# Nanobody variants against a PEP-CTERM domain protein from Massilia

## Target and site

The target is a PEP-CTERM protein-sorting domain-containing protein from the bacterium Massilia; the sequence used may be one domain of it. Proteins of this family carry a short C-terminal sorting signal.

Target sequence: MFNFKTFVKQALLAATLAFGIGNATAGPTYHVDIDTTIYSGAGSIDFWLSSFNGATGTIATVSNFTGSLGAETYRIGSVNGVLPASTKFDNSDSFSSVTHDVVLGGKFGFDVNFSGDFLTVPGFASTFSVAMFNALGEYLVQPDYLVEFSLTPVTVDDAASVTYTAARNVRVSVPEPSDLLLVMTGLGLVGFMRRRAAKAPR

The binder is a nanobody (VHH), and its starting design is the first parent sequence.

Starting binder sequence: EVQLVESGGGLVQAGGSLRLSCVASGIISSVMERAWYRQPPGNERDWVATIVGSEGFYADSVKGRFTVSRDNAKNTLYLQMNSLEPEDTATYYCWDNLNKIWGQGTLVTVSS

Co-folded model of the target and the binder:
């Protein structure tokens, strides 16, 4: 029996362990969930990748978008592909952005992967940001963005890093590697079955 | 219907400064993207600057010299252009992402 909470915990642990060996040109994929169930009506979602001049090459790839996505209404910079399938932002322009209409009141989700030279080449950082707006063009979640990823290139002393801040209605998670998934699934299943047996009701 | 009217263009010597204004005649967002573009003579329209909320983003060619800002009480977007160069000669347009509209443009000529 597969337990979702155990899977999420294993994904978090796997992200910690997976970074140690690879010099891969792609980092982990983050899953972003946005809850708009307390809102309603027309709105928009905006994604953008921004950087300083000469920032190390960085790619943000958004994929598997779910939720009530409407038409794309604006696009600028280095952006390839279309949602809901896949959209790739690269920082060859200092600002690359896509805006879509949405219908508020549901849940939205997408995957985002960060790749490119910043994983192996030092330089200036990039930022990937997501915001939603209501029909009057106000931030959906005051005062600011839904999620913002800071993409810091490798240095001589430190590995590249991906950090983020997220609004209260946003959850960010990381998928787990298959080897750790197998081990942690086995341990979780045994622990789960023992807890159910030990907590006989009444 | 919302319209955008740019103003403040004109002839200026290299090293000089201008401030462009873009006034909206209707409801605009206080936070959604608004932008400045420019079209040099005989060329395509190029991105210059974008404001999202109060945060400005700039093309490499203007970074450090230009500043985008907005006055939401006046429905106005500004572009402060300093240290102007002949290569900044263009028609400047504003863009509003809420209403998905362009202004008519204002011409900036920078003489050497």

Numbering runs sequentially along each chain, so binder positions do not follow antibody schemes. Structures and binding changes here are all computed predictions; nothing has been measured.

The site is a patch of strands flanked by loops. The strands offer Ser44, Asp46, Trp48, Ser50, Tyr74, Ile76, Phe95, Ser97, Thr99 and Phe133, a mix of aromatic, small polar and acidic side chains. The loops add Phe52, Asn53 and Ser94 on one side, and Ala135 to Gly137, Tyr139, Asp144 and Tyr145 on the other. In the starting model, CDR1 lies near Asp46, Phe133 and Gly137, CDR2 runs over Trp48 and Phe95, and CDR3 sits by Tyr74 and Leu136.

## E33F + Y58L + L98N

In the parent sequence, Glu33 (CDR1) packs against target Tyr74 and Phe95 and hydrogen-bonds to Ser97, but its negative charge sits close to that of Asp46. Tyr58 (CDR2) only grazes Ser94, and Leu98 (CDR3) lies against Leu136. Affinity of the binder for the target following the three mutations, with the parent sequence as reference, is predicted to decrease greatly. The model finds no reliable placement for this variant, so there are no new contacts to read. One likely factor is that phenylalanine cannot replace the hydrogen bond to Ser97. The parent sequence stays.

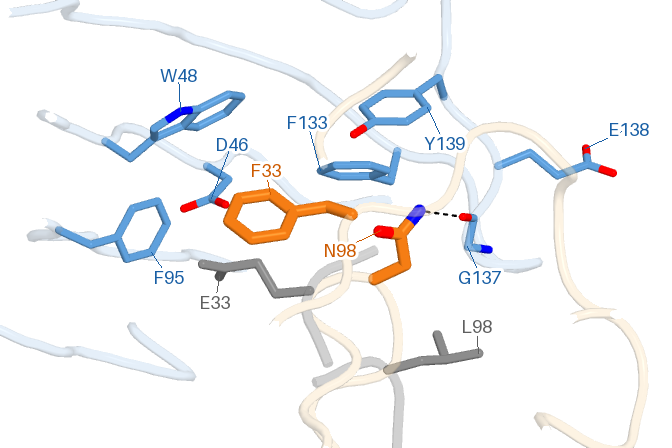
E33F and L98N near target Asp46, Phe95, Phe133 and Gly137, with old side chains in gray, new ones in orange and target residues in blue. Each close-up shows one of several predicted models, with close polar atoms joined by dashes; the text counts only contacts that most of the models share.

## E33P + G53M + F57Y

The same Glu33 is replaced again, this time alongside two CDR2 residues: Gly53, which makes slight contact with target Tyr139, and Phe57, which packs on Ser50 and Phe95. Swap in E33P + G53M + F57Y and the binder ends up, by prediction, a far weaker binder. Again the binder has no dependable position in the model. Proline, like phenylalanine, has no side chain that can hydrogen-bond to Ser97, which may contribute. The parent sequence is kept.

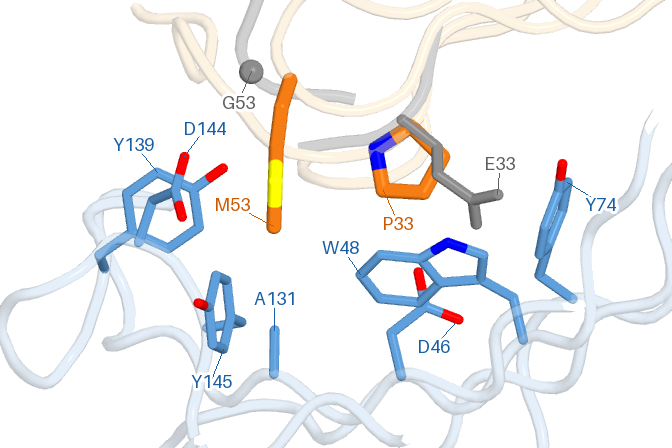
E33P and G53M shown with target Asp46, Tyr74, Tyr139 and Asp144.

## G53Q + K100L

Gly53 makes little contact beyond a light touch on target Tyr139, while Lys100 (CDR3) rests against Thr73. In comparison to the parent sequence, the binder carrying G53Q + K100L shows a large predicted loss of affinity for the target. No trustworthy pose emerges, and the modest contacts of the old residues do not explain so large a drop. The parent sequence is unchanged.

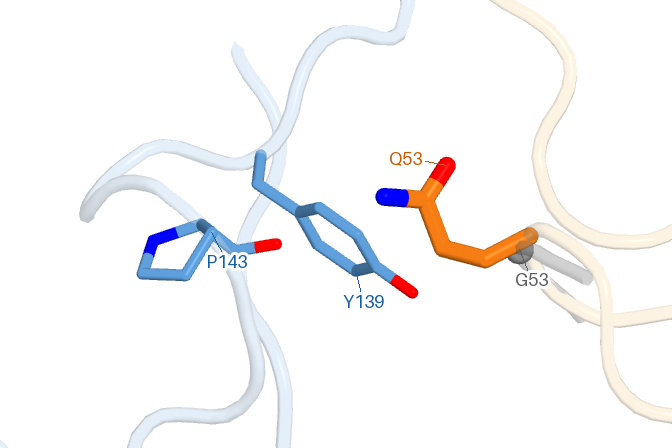
G53Q near target Tyr139 and Pro143, with the variant laid onto the earlier design's pose.

## V31G + E33Q

Both mutations fall in CDR1. Val31 packs on target Phe133, Glu138 and Tyr139; Glu33 has the contacts described above, including the unfavorable closeness to Asp46. The V31G + E33Q variant shows greatly improved predicted binding to the target, and becomes the new parent sequence. Gln33 keeps its packing on Tyr74 and Phe95 and its hydrogen bond to Ser97, and adds one to Asp46. Gly31 keeps only light contacts, while Leu98 now also reaches Gly137. Removing the negative charge beside Asp46 probably helps, though the two mutations are not separated.

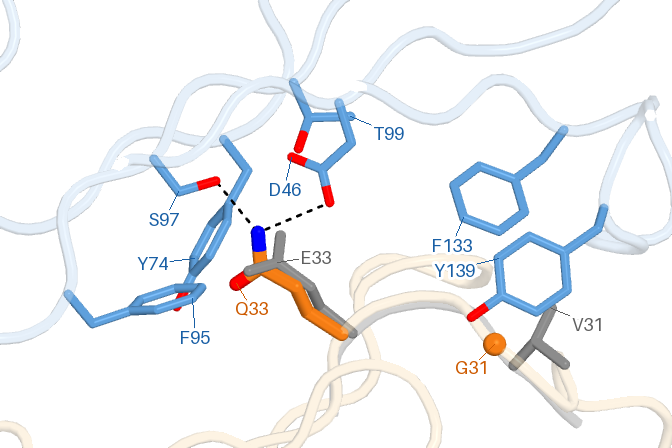
E33Q and V31G with target Asp46, Phe95, Ser97, Phe133 and Tyr139.

## S30H + M32Q + L98K

Ser30 (CDR1) lightly touches target Gly137, Met32 (CDR1) packs on Phe133 and Gly137, and Leu98 packs on Leu136 and Gly137. Due to S30H + M32Q + L98K, the interaction is predicted to be undermined, and the parent sequence remains in place. Yet new contacts do form: Gln32 hydrogen-bonds to Ser44, and Lys98 to the backbone of Ala135. Against that, Gln33 loses its hydrogen bond to Asp46, and binder Glu55 comes close to target Glu148. Repulsion between those two like charges may be part of the cost.

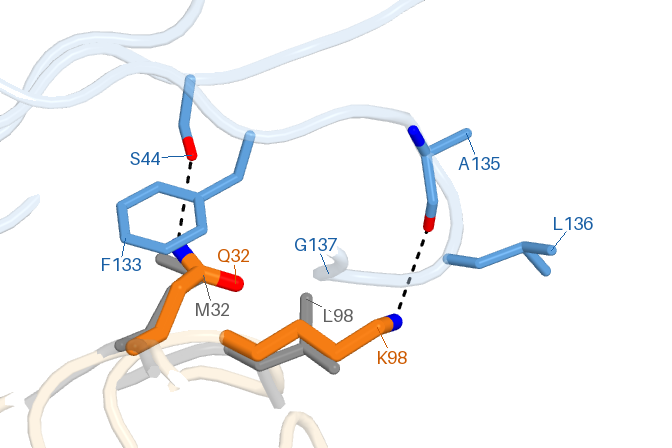
M32Q and L98K with target Ser44, Phe133, Ala135 and Gly137.

## S29G + S30G + Y58F

Ser29 (CDR1) packs on target Gly137 and uses its side chain to hydrogen-bond to that residue's backbone. Ser30 makes light contact there, and the backbone of Tyr58 hydrogen-bonds to Ser94. S29G + S30G + Y58F vs. the parent sequence: about equivalent, by prediction, so the parent sequence is retained. The Ser29 side-chain bond disappears, but the backbones of Gly30 and Gly31 now hydrogen-bond with that of Gly137, which may compensate. Phe58 keeps the backbone bond to Ser94, as expected of a contact that does not use the side chain.

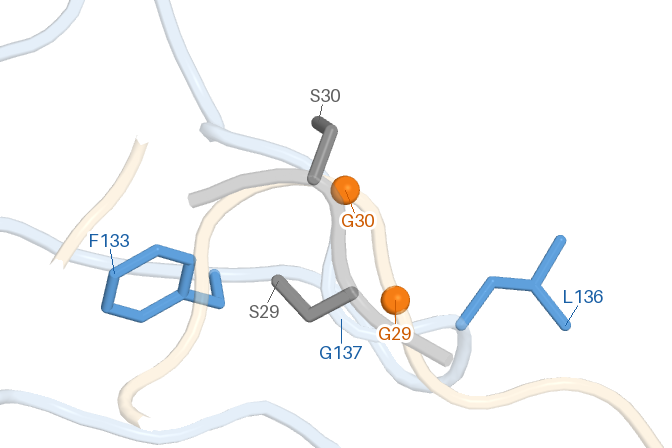
S29G and S30G beside target Phe133, Leu136 and Gly137.

## M32K + G53R + L98F

Met32 packs on target Phe133 and Gly137, Gly53 skims Tyr139, and Leu98 covers Leu136 and Gly137. Affinity of the binder for the target following M32K + G53R + L98F, with the parent sequence as reference, is predicted to increase, and this variant becomes the parent sequence. Lys32 forms a salt bridge with Asp46, hydrogen-bonds to Ser44 and still packs on Phe133. Arg53 forms a salt bridge with Asp144 and packs on Tyr139 and Tyr145. Phe98 covers the same two residues as Leu98. Pairing positive charges with the two aspartates is the likely benefit, even though Gln33 gives up its bond to Asp46.

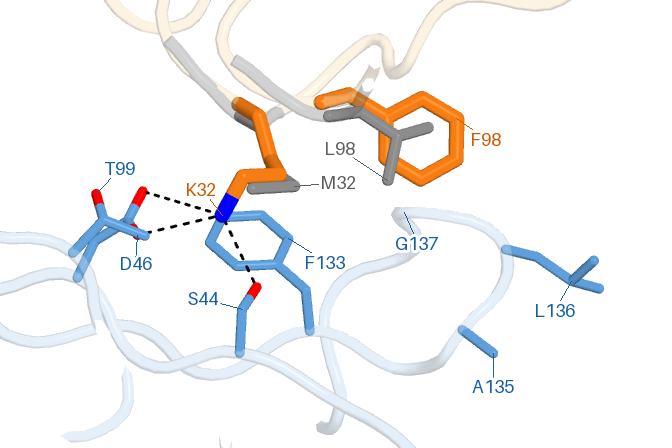
M32K and L98F with target Ser44, Asp46, Phe133, Leu136 and Gly137.

## K32F + R53G

This variant removes both positive charges: Lys32, paired with target Asp46, and Arg53, paired with Asp144. Swap in K32F + R53G and the binder ends up a much weaker binder, as predicted; the parent sequence carries on. Phe32 packs on Ser44, Thr99 and Phe133, and Gln33 regains its hydrogen bond to Asp46, but Gly53 again only brushes Tyr139. The extra packing apparently does not make up for two lost salt bridges.

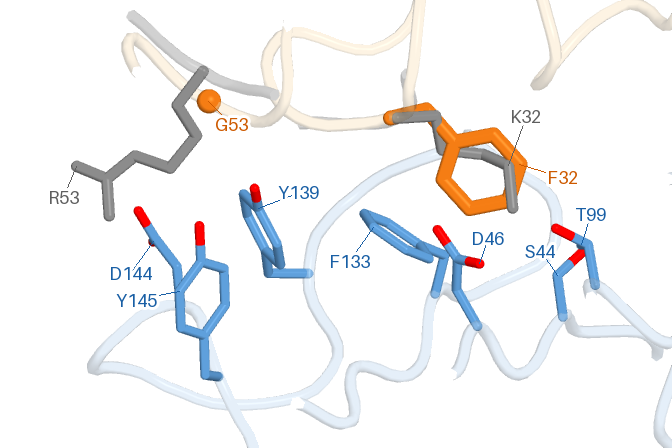
K32F and R53G with target Asp46, Phe133, Tyr139 and Asp144.

## F57R + N97M + F98L

Phe57 packs on target Ser50 and Phe95. In CDR3, Asn97 packs on Tyr74 and hydrogen-bonds to Thr99, while Phe98 covers Leu136 and Gly137. In comparison to the parent sequence, the binder carrying F57R + N97M + F98L shows a large loss of affinity for the target in the prediction. The variant's position cannot be modelled with confidence. Putting a charge where Phe57 met Phe95 is a plausible contributor, but the three mutations are not separated. The parent sequence stands.

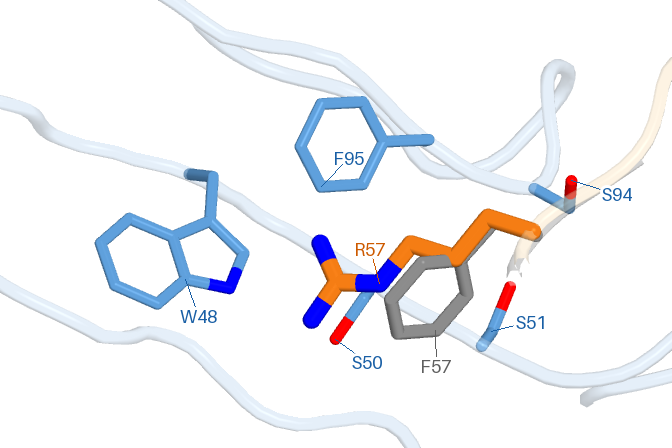
F57R near target Trp48, Ser50 and Phe95, with the variant laid onto the earlier design's pose.

## V52L + F57H

Two CDR2 residues change: Val52, which packs on target Trp48 and Phe95, and Phe57, which packs on Ser50 and Phe95. The V52L + F57H variant shows reduced predicted binding to the target, and is not carried forward. Leu52 keeps both of its contacts. His57 holds on to Phe95 but drops Ser50, and Arg53 no longer packs on Tyr139, despite a new salt bridge to Glu148. Histidine is smaller and more polar than phenylalanine, which may suit this aromatic spot less well.

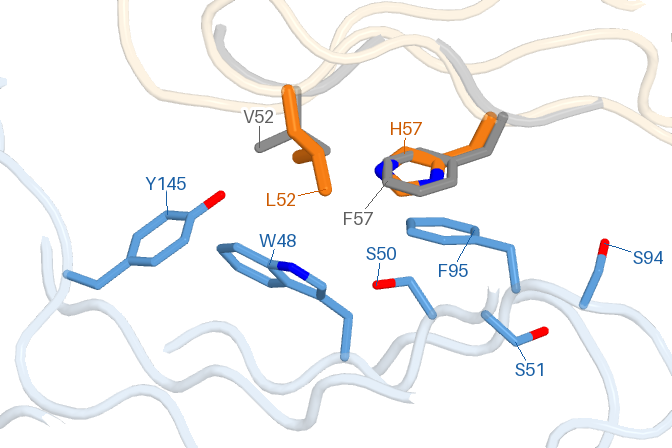
V52L and F57H with target Trp48, Ser50 and Phe95.

## R53K + F57P + N97S

Arg53 has its salt bridge to target Asp144 and its packing on Tyr139 and Tyr145; Phe57 and Asn97 make the contacts already described. Due to R53K + F57P + N97S, the interaction is severely undermined in the prediction, leaving the parent sequence as it was. Lys53 preserves the salt bridge but not the packing on Tyr139. Pro57 touches only Phe95, and Ser97 has no lasting contact with the target. The lost aromatic ring at 57 and the lost Asn97 contacts probably both matter.

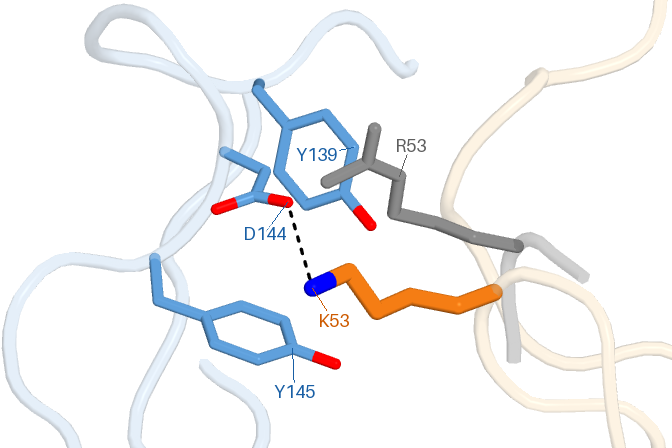
R53K with target Tyr139, Asp144 and Tyr145.

## K32E + W95S

Lys32 binds target Asp46 and Ser44 and packs on Phe133, while Trp95 (CDR3) packs on Tyr74. K32E + W95S vs. the parent sequence: far weaker, according to the model. The parent sequence is therefore retained. No pose is reliable enough to interpret, but glutamate would place a negative charge near Asp46, where lysine offers a positive one, so repulsion is a reasonable suspicion.

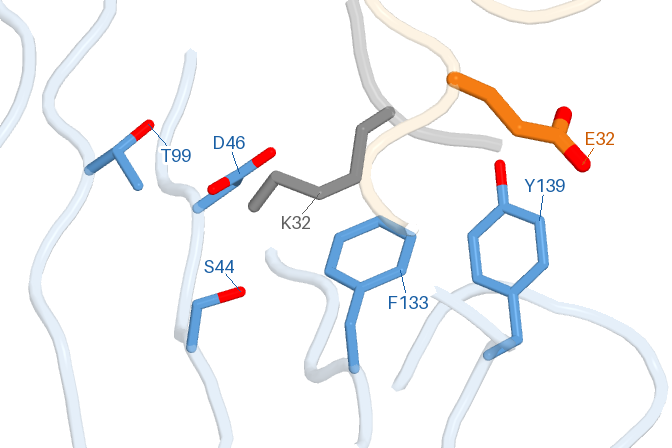
K32E near target Ser44, Asp46 and Phe133, with the variant laid onto the earlier design's pose.

## S29Q + G31L + F57S

Ser29 packs on and hydrogen-bonds to target Gly137, the backbone of Gly31 hydrogen-bonds to Tyr139, and Phe57 packs on Ser50 and Phe95. Affinity of the binder for the target following S29Q + G31L + F57S, with the parent sequence as reference, is predicted to decrease sharply. The parent sequence persists. The binder's placement is too uncertain to show new contacts. Serine is too small to replace the aromatic surface of Phe57, which may account for some of the loss.

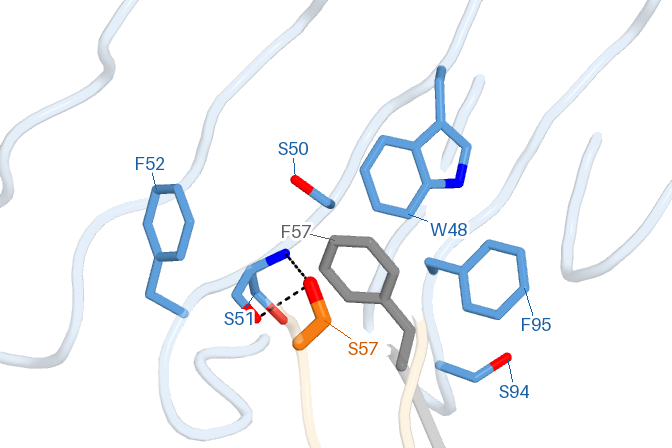
F57S with target Trp48, Ser50, Phe52 and Phe95.

## K32L + R53K + E55W

Lys32 and Arg53 hold their salt bridges to target Asp46 and Asp144, and Glu55 (CDR2) has only a slight contact with Phe52. Swap in K32L + R53K + E55W and the binder ends up a far weaker binder, the model predicts; the parent sequence remains. Lys53 keeps the link to Asp144, and Trp55 now packs on Phe52. Leu32, however, retains only Phe133. The missing charge pairing with Asp46 is the clearest loss.

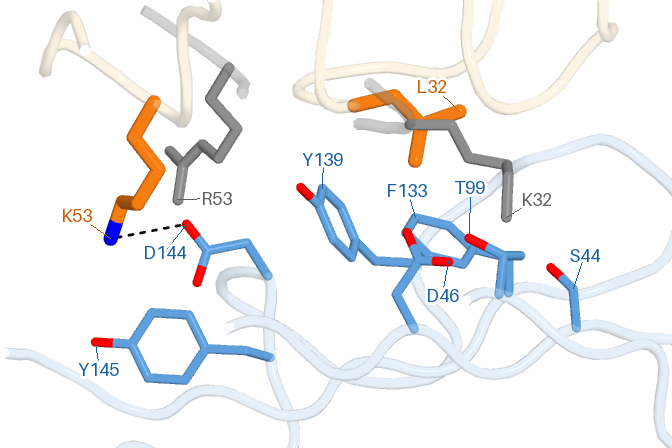
K32L and R53K with target Asp46, Phe133, Tyr139 and Asp144.

## S29T + Y58L + W95K

Ser29 contacts target Gly137, the backbone of Tyr58 hydrogen-bonds to Ser94, and Trp95 packs on Tyr74. In comparison to the parent sequence, the binder carrying S29T + Y58L + W95K shows a steep predicted loss of affinity for the target, and the parent sequence is kept. Thr29 has no stable contact, Lys95 scarcely meets Tyr74, and Asn97 loses its bond to Thr99. Leu58 keeps its backbone bond. Losing the broad aromatic surface of Trp95 is a probable cause.

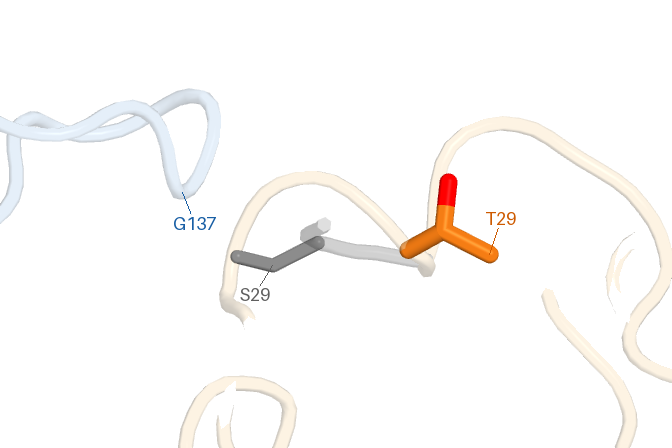
S29T beside target Gly137.

## G31P + K32I

The backbone of Gly31 hydrogen-bonds to target Tyr139, and Lys32 binds Asp46 and Ser44. The G31P + K32I variant shows strongly reduced predicted binding to the target, so it is not adopted. Pro31 has no lasting contact, and Ile32 shifts to Tyr139 and Asp144. Gln33 regains Asp46 but loses Ser97. Isoleucine has no charge to pair with Asp46, a likely part of the loss.

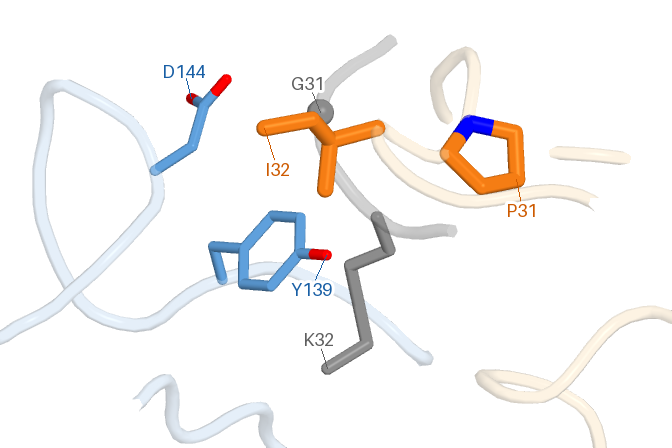
G31P and K32I with target Tyr139 and Asp144, with the old binder laid onto the new pose.

## The best design

The overall best is the M32K + G53R + L98F variant, which also carries V31G + E33Q. Its binding is predicted to be far stronger than the starting design's, and its interface is modelled with confidence.

Final binder sequence: EVQLVESGGGLVQAGGSLRLSCVASGIISSGKQRAWYRQPPGNERDWVATIVRSEGFYADSVKGRFTVSRDNAKNTLYLQMNSLEPEDTATYYCWDNFNKIWGQGTLVTVSS

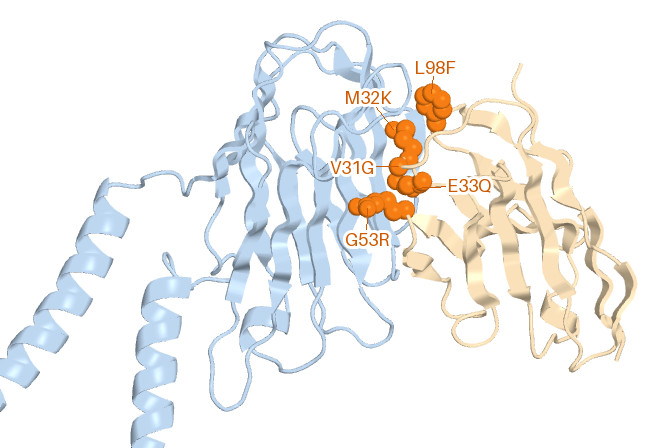
The whole final complex, with the target in pale blue, the binder in pale orange and the side chains that differ from the start as orange spheres.

## What this target wants from a binder

The predictions favor positive charge opposite the target's acidic residues. At 32, lysine meets Asp46; glutamine, phenylalanine, glutamate, leucine and isoleucine all appear in weaker variants, always with other mutations. At 53, arginine meets Asp144 and the nearby tyrosines. Lysine keeps the salt bridge, but occurs only in losing combinations, so its own effect is unclear.

At 33, a neutral side chain that can hydrogen-bond to Ser97 looks best: glutamine avoids glutamate's clash of charge with Asp46. At 31, glycine is favored, while leucine and proline both accompany large losses.

Aromatic surface matters over the strands. Phe57 faces Phe95, and every replacement tried there comes with a loss; Trp95 on Tyr74 follows the same pattern. Asn97, near Tyr74 and Thr99, also seems worth keeping. At 98, a hydrophobic residue suits Leu136, with phenylalanine in the best design, though its separate contribution is unknown.

Ser29 and Tyr58 are more tolerant, at least of glycine and phenylalanine respectively. What to avoid, on these predictions, is negative charge near Asp46, loss of the positive charge at 32, and polar or small replacements for Phe57. Since mutations were nearly always combined, these are tendencies to test one at a time.